The target is an NrtR DNA-binding winged helix domain-containing protein from Iodobacter.

Target sequence: MMPIFCLPERFTIAQLKSVTEAIIEKPVQRKSLMHRIEVSSIFNISDEKISSGGRLAQLYSLKPGADLMNFERNLSS

Starting antibody Fv (heavy chain H: and light chain L:, each numbered sequentially; unprefixed residues are the target's): VH: QVQLQQSGPELVKPGASVKISCKASGYDFTDYSLSWVKQRPGEGPEWIGRILPEDGLTSSTGKFKDKATLTADKSSNTAYIHLSSLTSEDSAVYFCARDIFLGGSDYWGQGTTLTVSS VL: DIQMTQSPASLSASVGEAVTITCRLSENAGNYLAWYQQKQGKSPQLLVYRASNLAEGVPSRFSGSGSGTQFSLKINSLQPEDFGTYYCQHINLGSATFGGGTKLEIK

In silico complex, binder last:
């Protein structure tokens, strides 16, 4: 299982982007990732946000049993 | 000028299938998901599902899981909804729409009227 | 599935009046709620996204507010072109749900 360990239980889009790029070893455009998260069925929207640089960033989590590797494999193609 | 141009009206018999198209222009088709929406006469809209054209990833409500199949063709910038085993309950206007991330849909097709009649 | 209640179901008002339409949800939606206007025979048009952001080209007499389980759309100083049907929509990852609608008619 590639580095779910580098992704906290609740994470921002930026954190997911960094982990995903490390796994697939390719750049990922933020907009494309955002829409993929929206359509994918492996994530939840957390009811929490985190302050970053004076702005609130939405936090997300993986659903129980989520297959993050399959999600990231589809990005590598 | 973002535009979603849908195929024309369809008149079909019960039990048949139909494929409605939605051709996108004025933006990068692979950067946005597209939603499909059903609206029966005199009723409100009902969200069917969405597709990300980049790789064909979809999600849909359970009600439409066995009724509607969403596909996209990146080479023609066209999304499709395939409706199967048609009944009179499927008679409606069907819309495609471009999604804002967690924000609803900012550009809509003109709608395609489907009439299922014996 | 999330339950959504729009109220009122219908509303009569005069040009120049202010109206408020509400959308109540059975679950916390954060701010992931949109508002649409639909004219008879036309596609829906986005008015507000993420509860309070006006879509491009939408007049400033429209405003959205709320979070969590209750949201409002306010129209100040109604114009003739504002009559039609209004829908809220909750957006989630992998799903979306429309409210039942509010028909706004001229008095």

Every structure and outcome here is a model's prediction, not an experimental measurement.

How does H:S33R/H:E54G alter the way the binder recognises the target?

Prediction: Recognition worsens sharply, and the starting design remains the template, the best design so far. H:S33 only grazes H35, E38 and V39, while H:E54 has no steady partner. The variant has no reliable bound pose. Arginine may be too long for the serine's space, though glycine could also loosen CDR-H2.

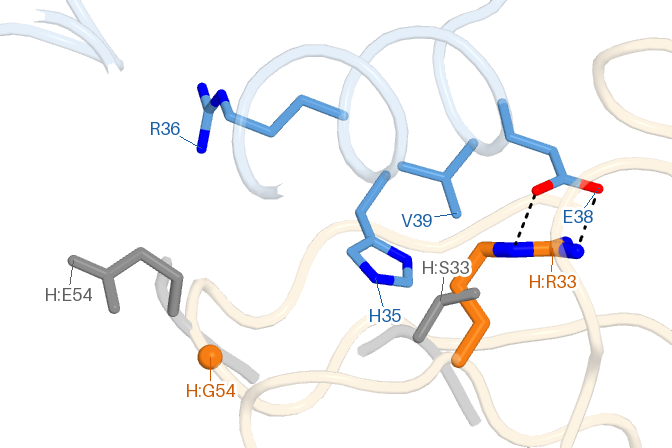
H:S33R/H:E54G near H35, R36, E38 and V39, with old side chains gray, new ones orange and target residues blue. Dashes in these pictures mark polar contacts in a single prediction; the text follows the consensus of the predictions, so the two can differ.

Does H:S59N/L:N31E make this a weaker binder?

Prediction: No, a stronger one, and it becomes the template. In CDR-H2, the longer H:N59 rests against V39, which serine hardly reached. In CDR-L1, L:E31 turns an idle position into a salt bridge with K49. H:S33 also gains a hydrogen bond to H35, while H:F101 stops packing against that histidine. Either substitution could be responsible for the gain.

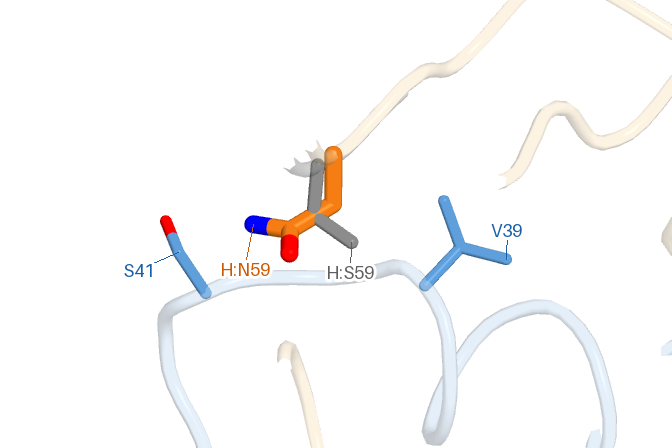
H:S59N beside V39 and S41.

What happens to binding when the binder carries H:D31L/H:L52E?

Prediction: Binding probably deteriorates badly. In the template, H:D31 lies against K31, and H:L52 against H35 and R36. The model cannot place the variant with confidence. Position H:52 plausibly needs a nonpolar surface, and burying a carboxylate there would be costly even with an arginine nearby.

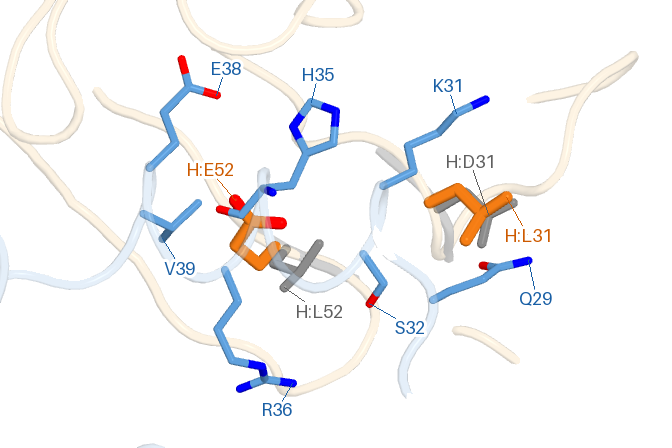
H:D31L/H:L52E overlaid on the earlier pose, near K31, H35 and R36.

After H:D99S/L:N92D, how well does this binder bind?

Prediction: Probably about as well as before, so the template stays. Serine removes a CDR-H3 negative charge that sat close to the equally negative E38, and it just brushes H35. H:R50 gains a hydrogen bond to the E38 backbone, but H:S33 loses one to H35, perhaps cancelling the benefit. L:92 skims I45 with either side chain.

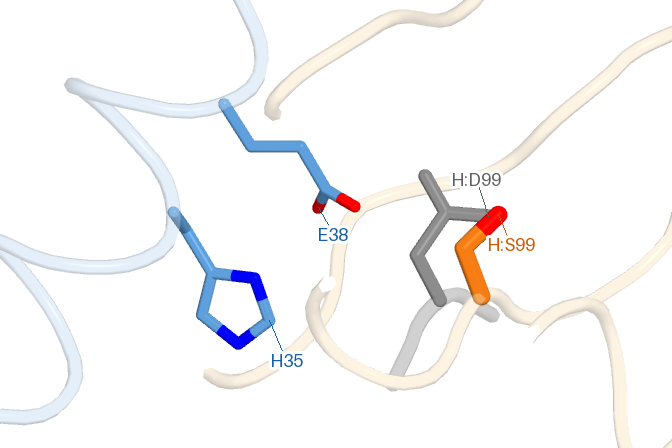
H:D99S beside H35 and E38.

How does H:S33H/L:L93W change recognition of the target?

Prediction: Recognition becomes far worse, with no dependable pose. H:S33 had been hydrogen bonding to H35, and L:L93 of CDR-L3 had been nestled among I37, E38, F43, N44, I45 and Y60. Both substitutions put rings into closely fitted places, so crowding at either is a reasonable explanation.

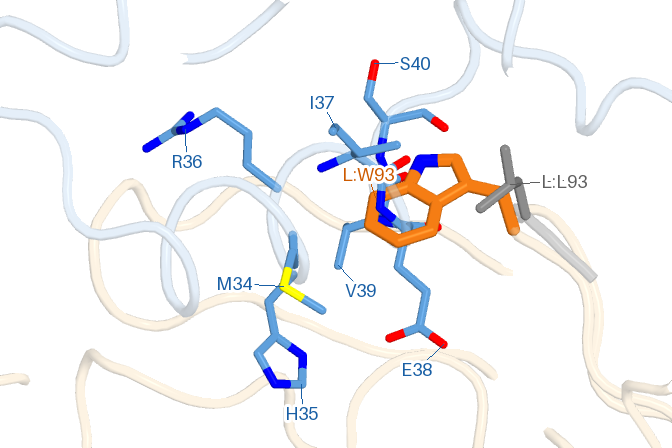
L:L93W overlaid on the earlier pose, near I37, E38, V39 and S40.

Does H:L52W/H:N59D weaken the binder?

Prediction: Yes, it is much weaker. The template packs H:L52 against H35 and R36, and H:N59 against V39, whereas the variant finds no convincing placement. Tryptophan's double ring may exceed the room beside this target helix, and aspartate brings a charge up to a nonpolar valine.

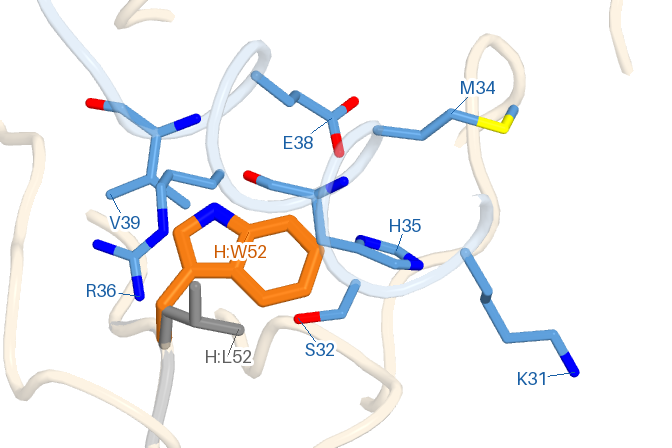
H:L52W overlaid on the earlier pose, near S32, H35 and R36.

What happens to binding with H:D99N/L:G30L?

Prediction: Binding probably improves, and both substitutions enter the template. L:L30 reaches from CDR-L1 to pack against D47, where glycine made no lasting contact. H:N99 removes the like charge near E38, with the same exchange of hydrogen bonds seen for serine. Since that earlier round came out level, the leucine may be the useful addition, but it is not tested alone.

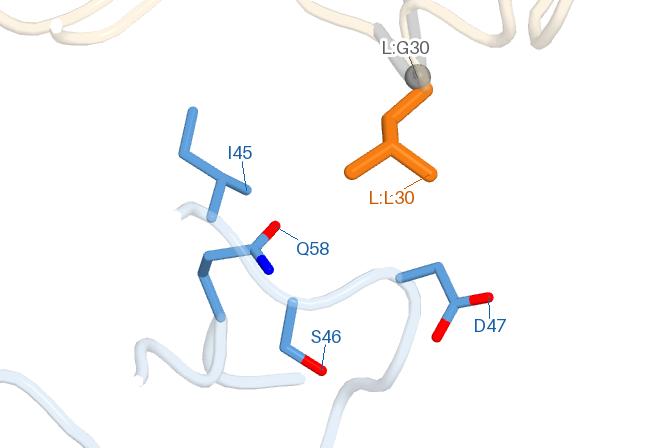
L:G30L beside I45, S46, D47 and Q58.

After H:D31Y/H:F101I, how well does the binder hold the target?

Prediction: Probably less well than before. H:Y31 stays against K31 and adds a backbone hydrogen bond to H35. In CDR-H3, H:F101 had covered I13, M34 and E38; isoleucine keeps M34 but trades the others for K31 and H35. A flat ring may suit this surface better than a branched chain, though losing the aspartate beside K31 could also matter.

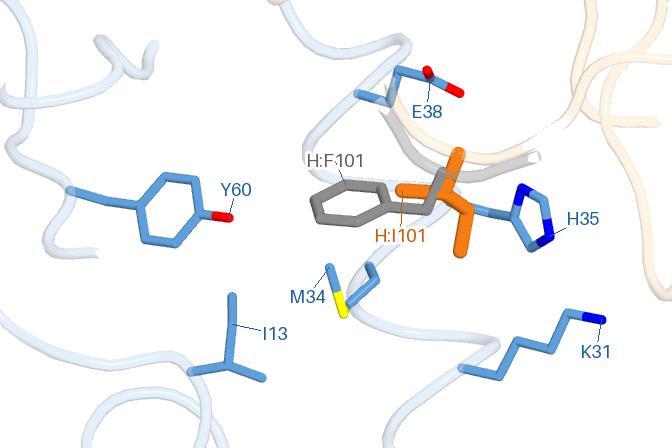
H:F101I among I13, K31, M34, H35 and E38.

How does H:L57K/L:L93E alter recognition?

Prediction: Recognition worsens greatly, and no trustworthy pose emerges. H:L57 had been lying against V39 and S40, and L:L93 against the largely hydrophobic patch around I37, F43, I45 and Y60. Both leucines become charged residues, which would have to give up water to occupy the same places.

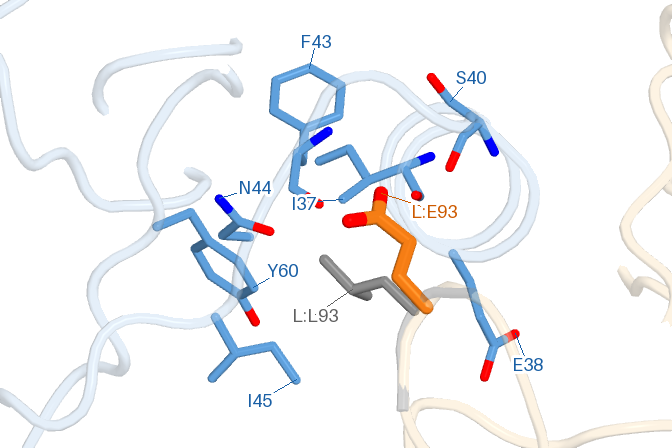
L:L93E overlaid on the earlier pose, near I37, F43, I45 and Y60.

Does H:D55G/H:L102R make this a weaker binder?

Prediction: Yes, far weaker. Glycine gives up the salt bridge between H:D55 and R36. H:R102 preserves the leucine's backbone hydrogen bond to E38 and its packing against I45, but puts a charge by that nonpolar side chain. The lost bridge is a likely cost, and new links from H:R50 to E38 and H:E54 to R36 do not compensate.

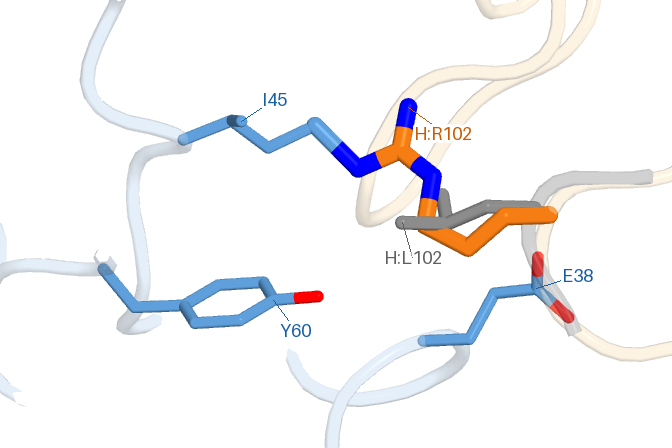
H:L102R beside E38, I45 and Y60.

What happens to binding when the binder carries H:N59D/H:L102T?

Prediction: Binding probably deteriorates. H:D59 still packs against V39, but H:T102 loses the hydrogen bond to E38 and scarcely reaches I45, suggesting that threonine is too short. H:R50 gains a salt bridge to E38, to no net benefit. The pose survives H:N59D here, which hints that tryptophan was the larger problem in the H:L52W round.

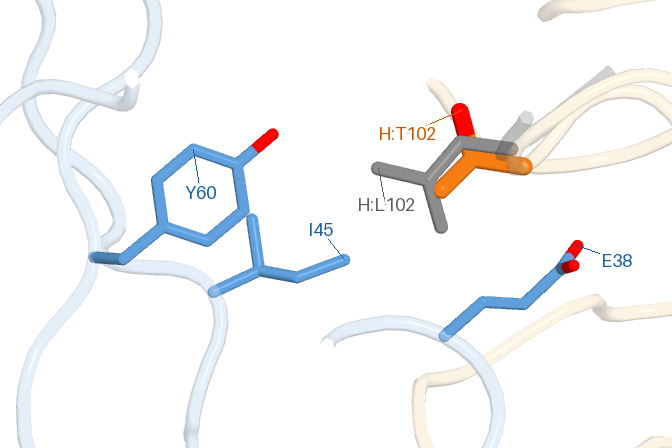
H:L102T beside E38, I45 and Y60.

After H:D55E/L:Y32S, how well does this binder bind?

Prediction: Probably far less well than before. H:E55 keeps the salt bridge to R36, and H:R50 gains one to E38. L:Y32 had packed against I45 and Q58 and hydrogen bonded to Q58, whereas serine manages only a glancing touch on I45. The missing tyrosine looks like the main cost, although the longer acid may contribute.

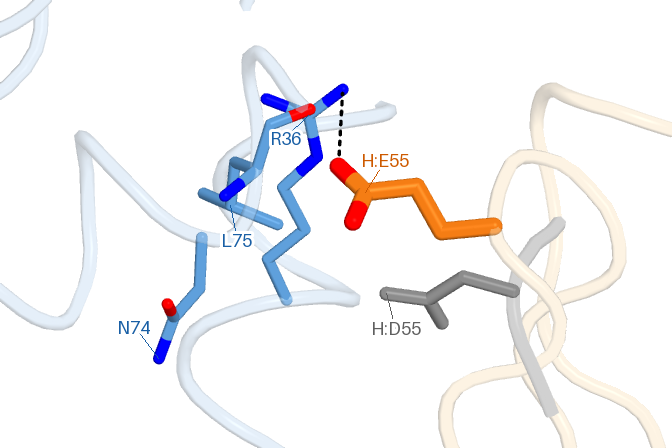
H:D55E beside R36, N74 and L75.

How does H:L52F/L:I91V alter the way the binder recognises the target?

Prediction: Recognition improves, making this the new template. H:F52 keeps the leucine's contacts with H35 and R36 and extends to S32. H:Y32 now packs against H35 and H:S33 hydrogen bonds to it again, while H:F101 leaves I13. L:91 only grazes E38 before and after, so the likelier explanation is that a single ring fills the space along the helix well.

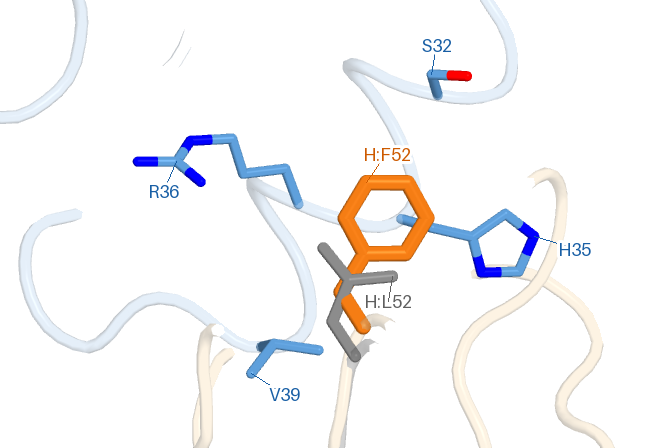
H:L52F beside S32, H35, R36 and V39.

Does H:Y32W/H:F101N weaken the binder?

Prediction: Yes, severely, leaving no credible pose. In the template, H:Y32 rests on H35, and H:F101 spans M34, E38 and Y60. A small, polar asparagine is unlikely to replace that broad aromatic contact, and tryptophan may crowd the histidine.

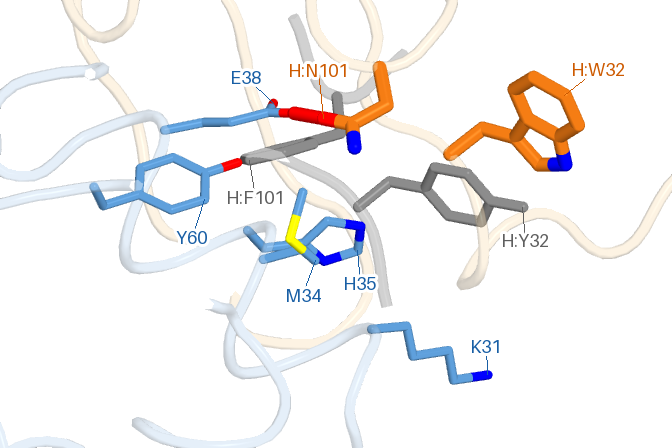
H:Y32W/H:F101N near K31, M34, H35, E38 and Y60.

What happens to binding with H:S33R/H:L102G?

Prediction: Binding probably deteriorates drastically, and the model settles on no pose. H:S33 had been hydrogen bonding to both H35 and E38, while H:L102 held E38 through its backbone and I45 through its side chain. Glycine removes that side chain. Every larger residue tried at H:33 accompanies a lost pose, suggesting a tight space, though each comes with a second substitution.

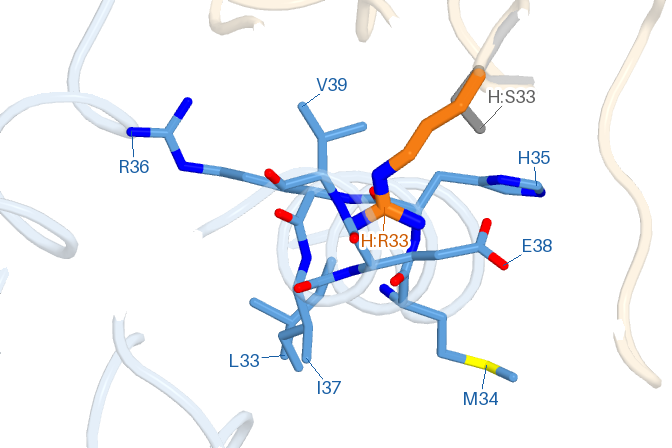
H:S33R overlaid on the earlier pose, near H35, E38 and V39.

After H:D31K/H:Y32H, how well does the binder bind?

Prediction: Probably less well than before. H:K31 makes a backbone hydrogen bond to H35 but no longer packs against the target's K31, perhaps because the lysines repel. H:H32 hardly reaches H35, where tyrosine sat firmly, and H:S33 loses its hold there too. CDR-H1 seems to loosen despite a new contact between H:F52 and V39.

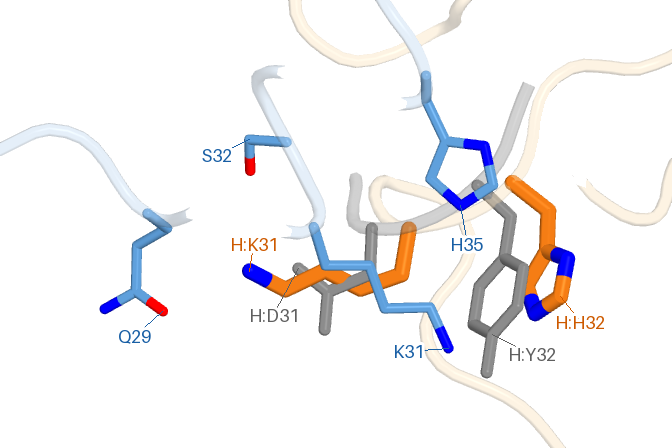
H:D31K/H:Y32H near Q29, K31, S32 and H35.

How does H:R50P/L:Y32L change recognition?

Prediction: Recognition worsens. H:R50 had held E38 by a salt bridge, a hydrogen bond to its backbone and packing; proline retains only the contact with V39. L:L32 loses Q58 and just skims I45, which L:L30 now packs against. The H:N59 packing on V39 and the L:E31 bridge to K49 also disappear, so the cost is probably spread across both chains.

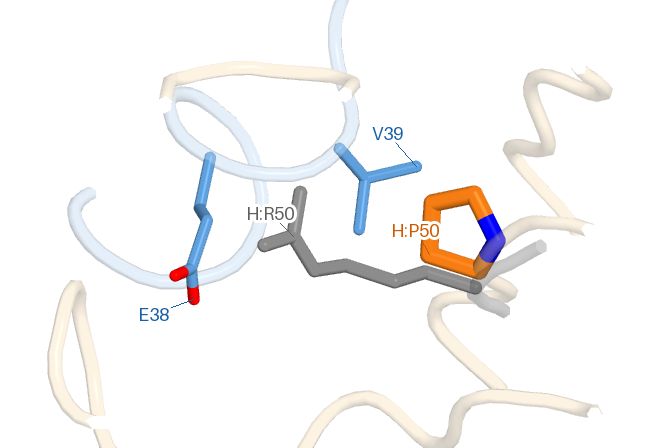
H:R50P beside E38 and V39.

Does H:F52L/L:E31S make this a weaker binder?

Prediction: Yes, weaker, so the template stands. Leucine keeps H35 and R36 but falls short of S32, and serine gives up the salt bridge to K49. H:S33 stops packing against H35 and H:N59 loses a hydrogen bond to the V39 backbone, while L:L30 picks up I45. This fits H:F52 and L:E31 being useful, without separating their contributions.

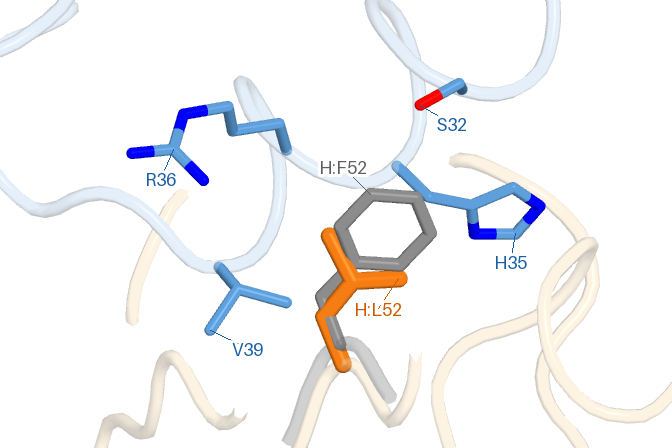
H:F52L beside S32, H35, R36 and V39.

The best design overall carries H:L52F/H:S59N/H:D99N/L:G30L/L:N31E/L:I91V. It is predicted to bind far better than the starting design, with moderate confidence in the modelled interface.

Final sequence: VH: QVQLQQSGPELVKPGASVKISCKASGYDFTDYSLSWVKQRPGEGPEWIGRIFPEDGLTNSTGKFKDKATLTADKSSNTAYIHLSSLTSEDSAVYFCARNIFLGGSDYWGQGTTLTVSS VL: DIQMTQSPASLSASVGEAVTITCRLSENALEYLAWYQQKQGKSPQLLVYRASNLAEGVPSRFSGSGSGTQFSLKINSLQPEDFGTYYCQHVNLGSATFGGGTKLEIK

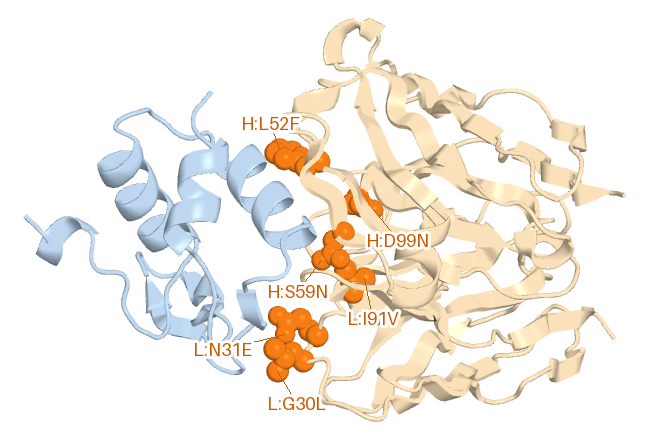
The final complex, with the target pale blue, the binder pale orange and side chains that differ from the start as orange spheres.

The predictions favor a binder that grips the target helix from K31 to V39 and covers the neighbouring strands, though paired substitutions make each preference an inference. Around H35, they favor a small serine at H:33, tyrosine at H:32 and phenylalanine at H:52. E38 is a hub, held by arginine at H:50 and the backbones of H:102 and L:94, with neutral asparagine at H:99 in the best design.

The nonpolar surfaces appear to want leucine at L:93 for the I37, F43, I45 and Y60 patch, leucine at H:102 for I45, and phenylalanine at H:101 for M34. Leucine at H:57 and asparagine at H:59 cover V39. At the edges, the favored pattern is aspartate at H:31 by K31, aspartate at H:55 for R36, glutamate at L:31 for K49, tyrosine at L:32 for Q58 and leucine at L:30 against D47.

The models disfavor enlarging H:33, fitting tryptophan into snug sites, putting charges in place of packing leucines, and shrinking H:101, H:102 or L:32.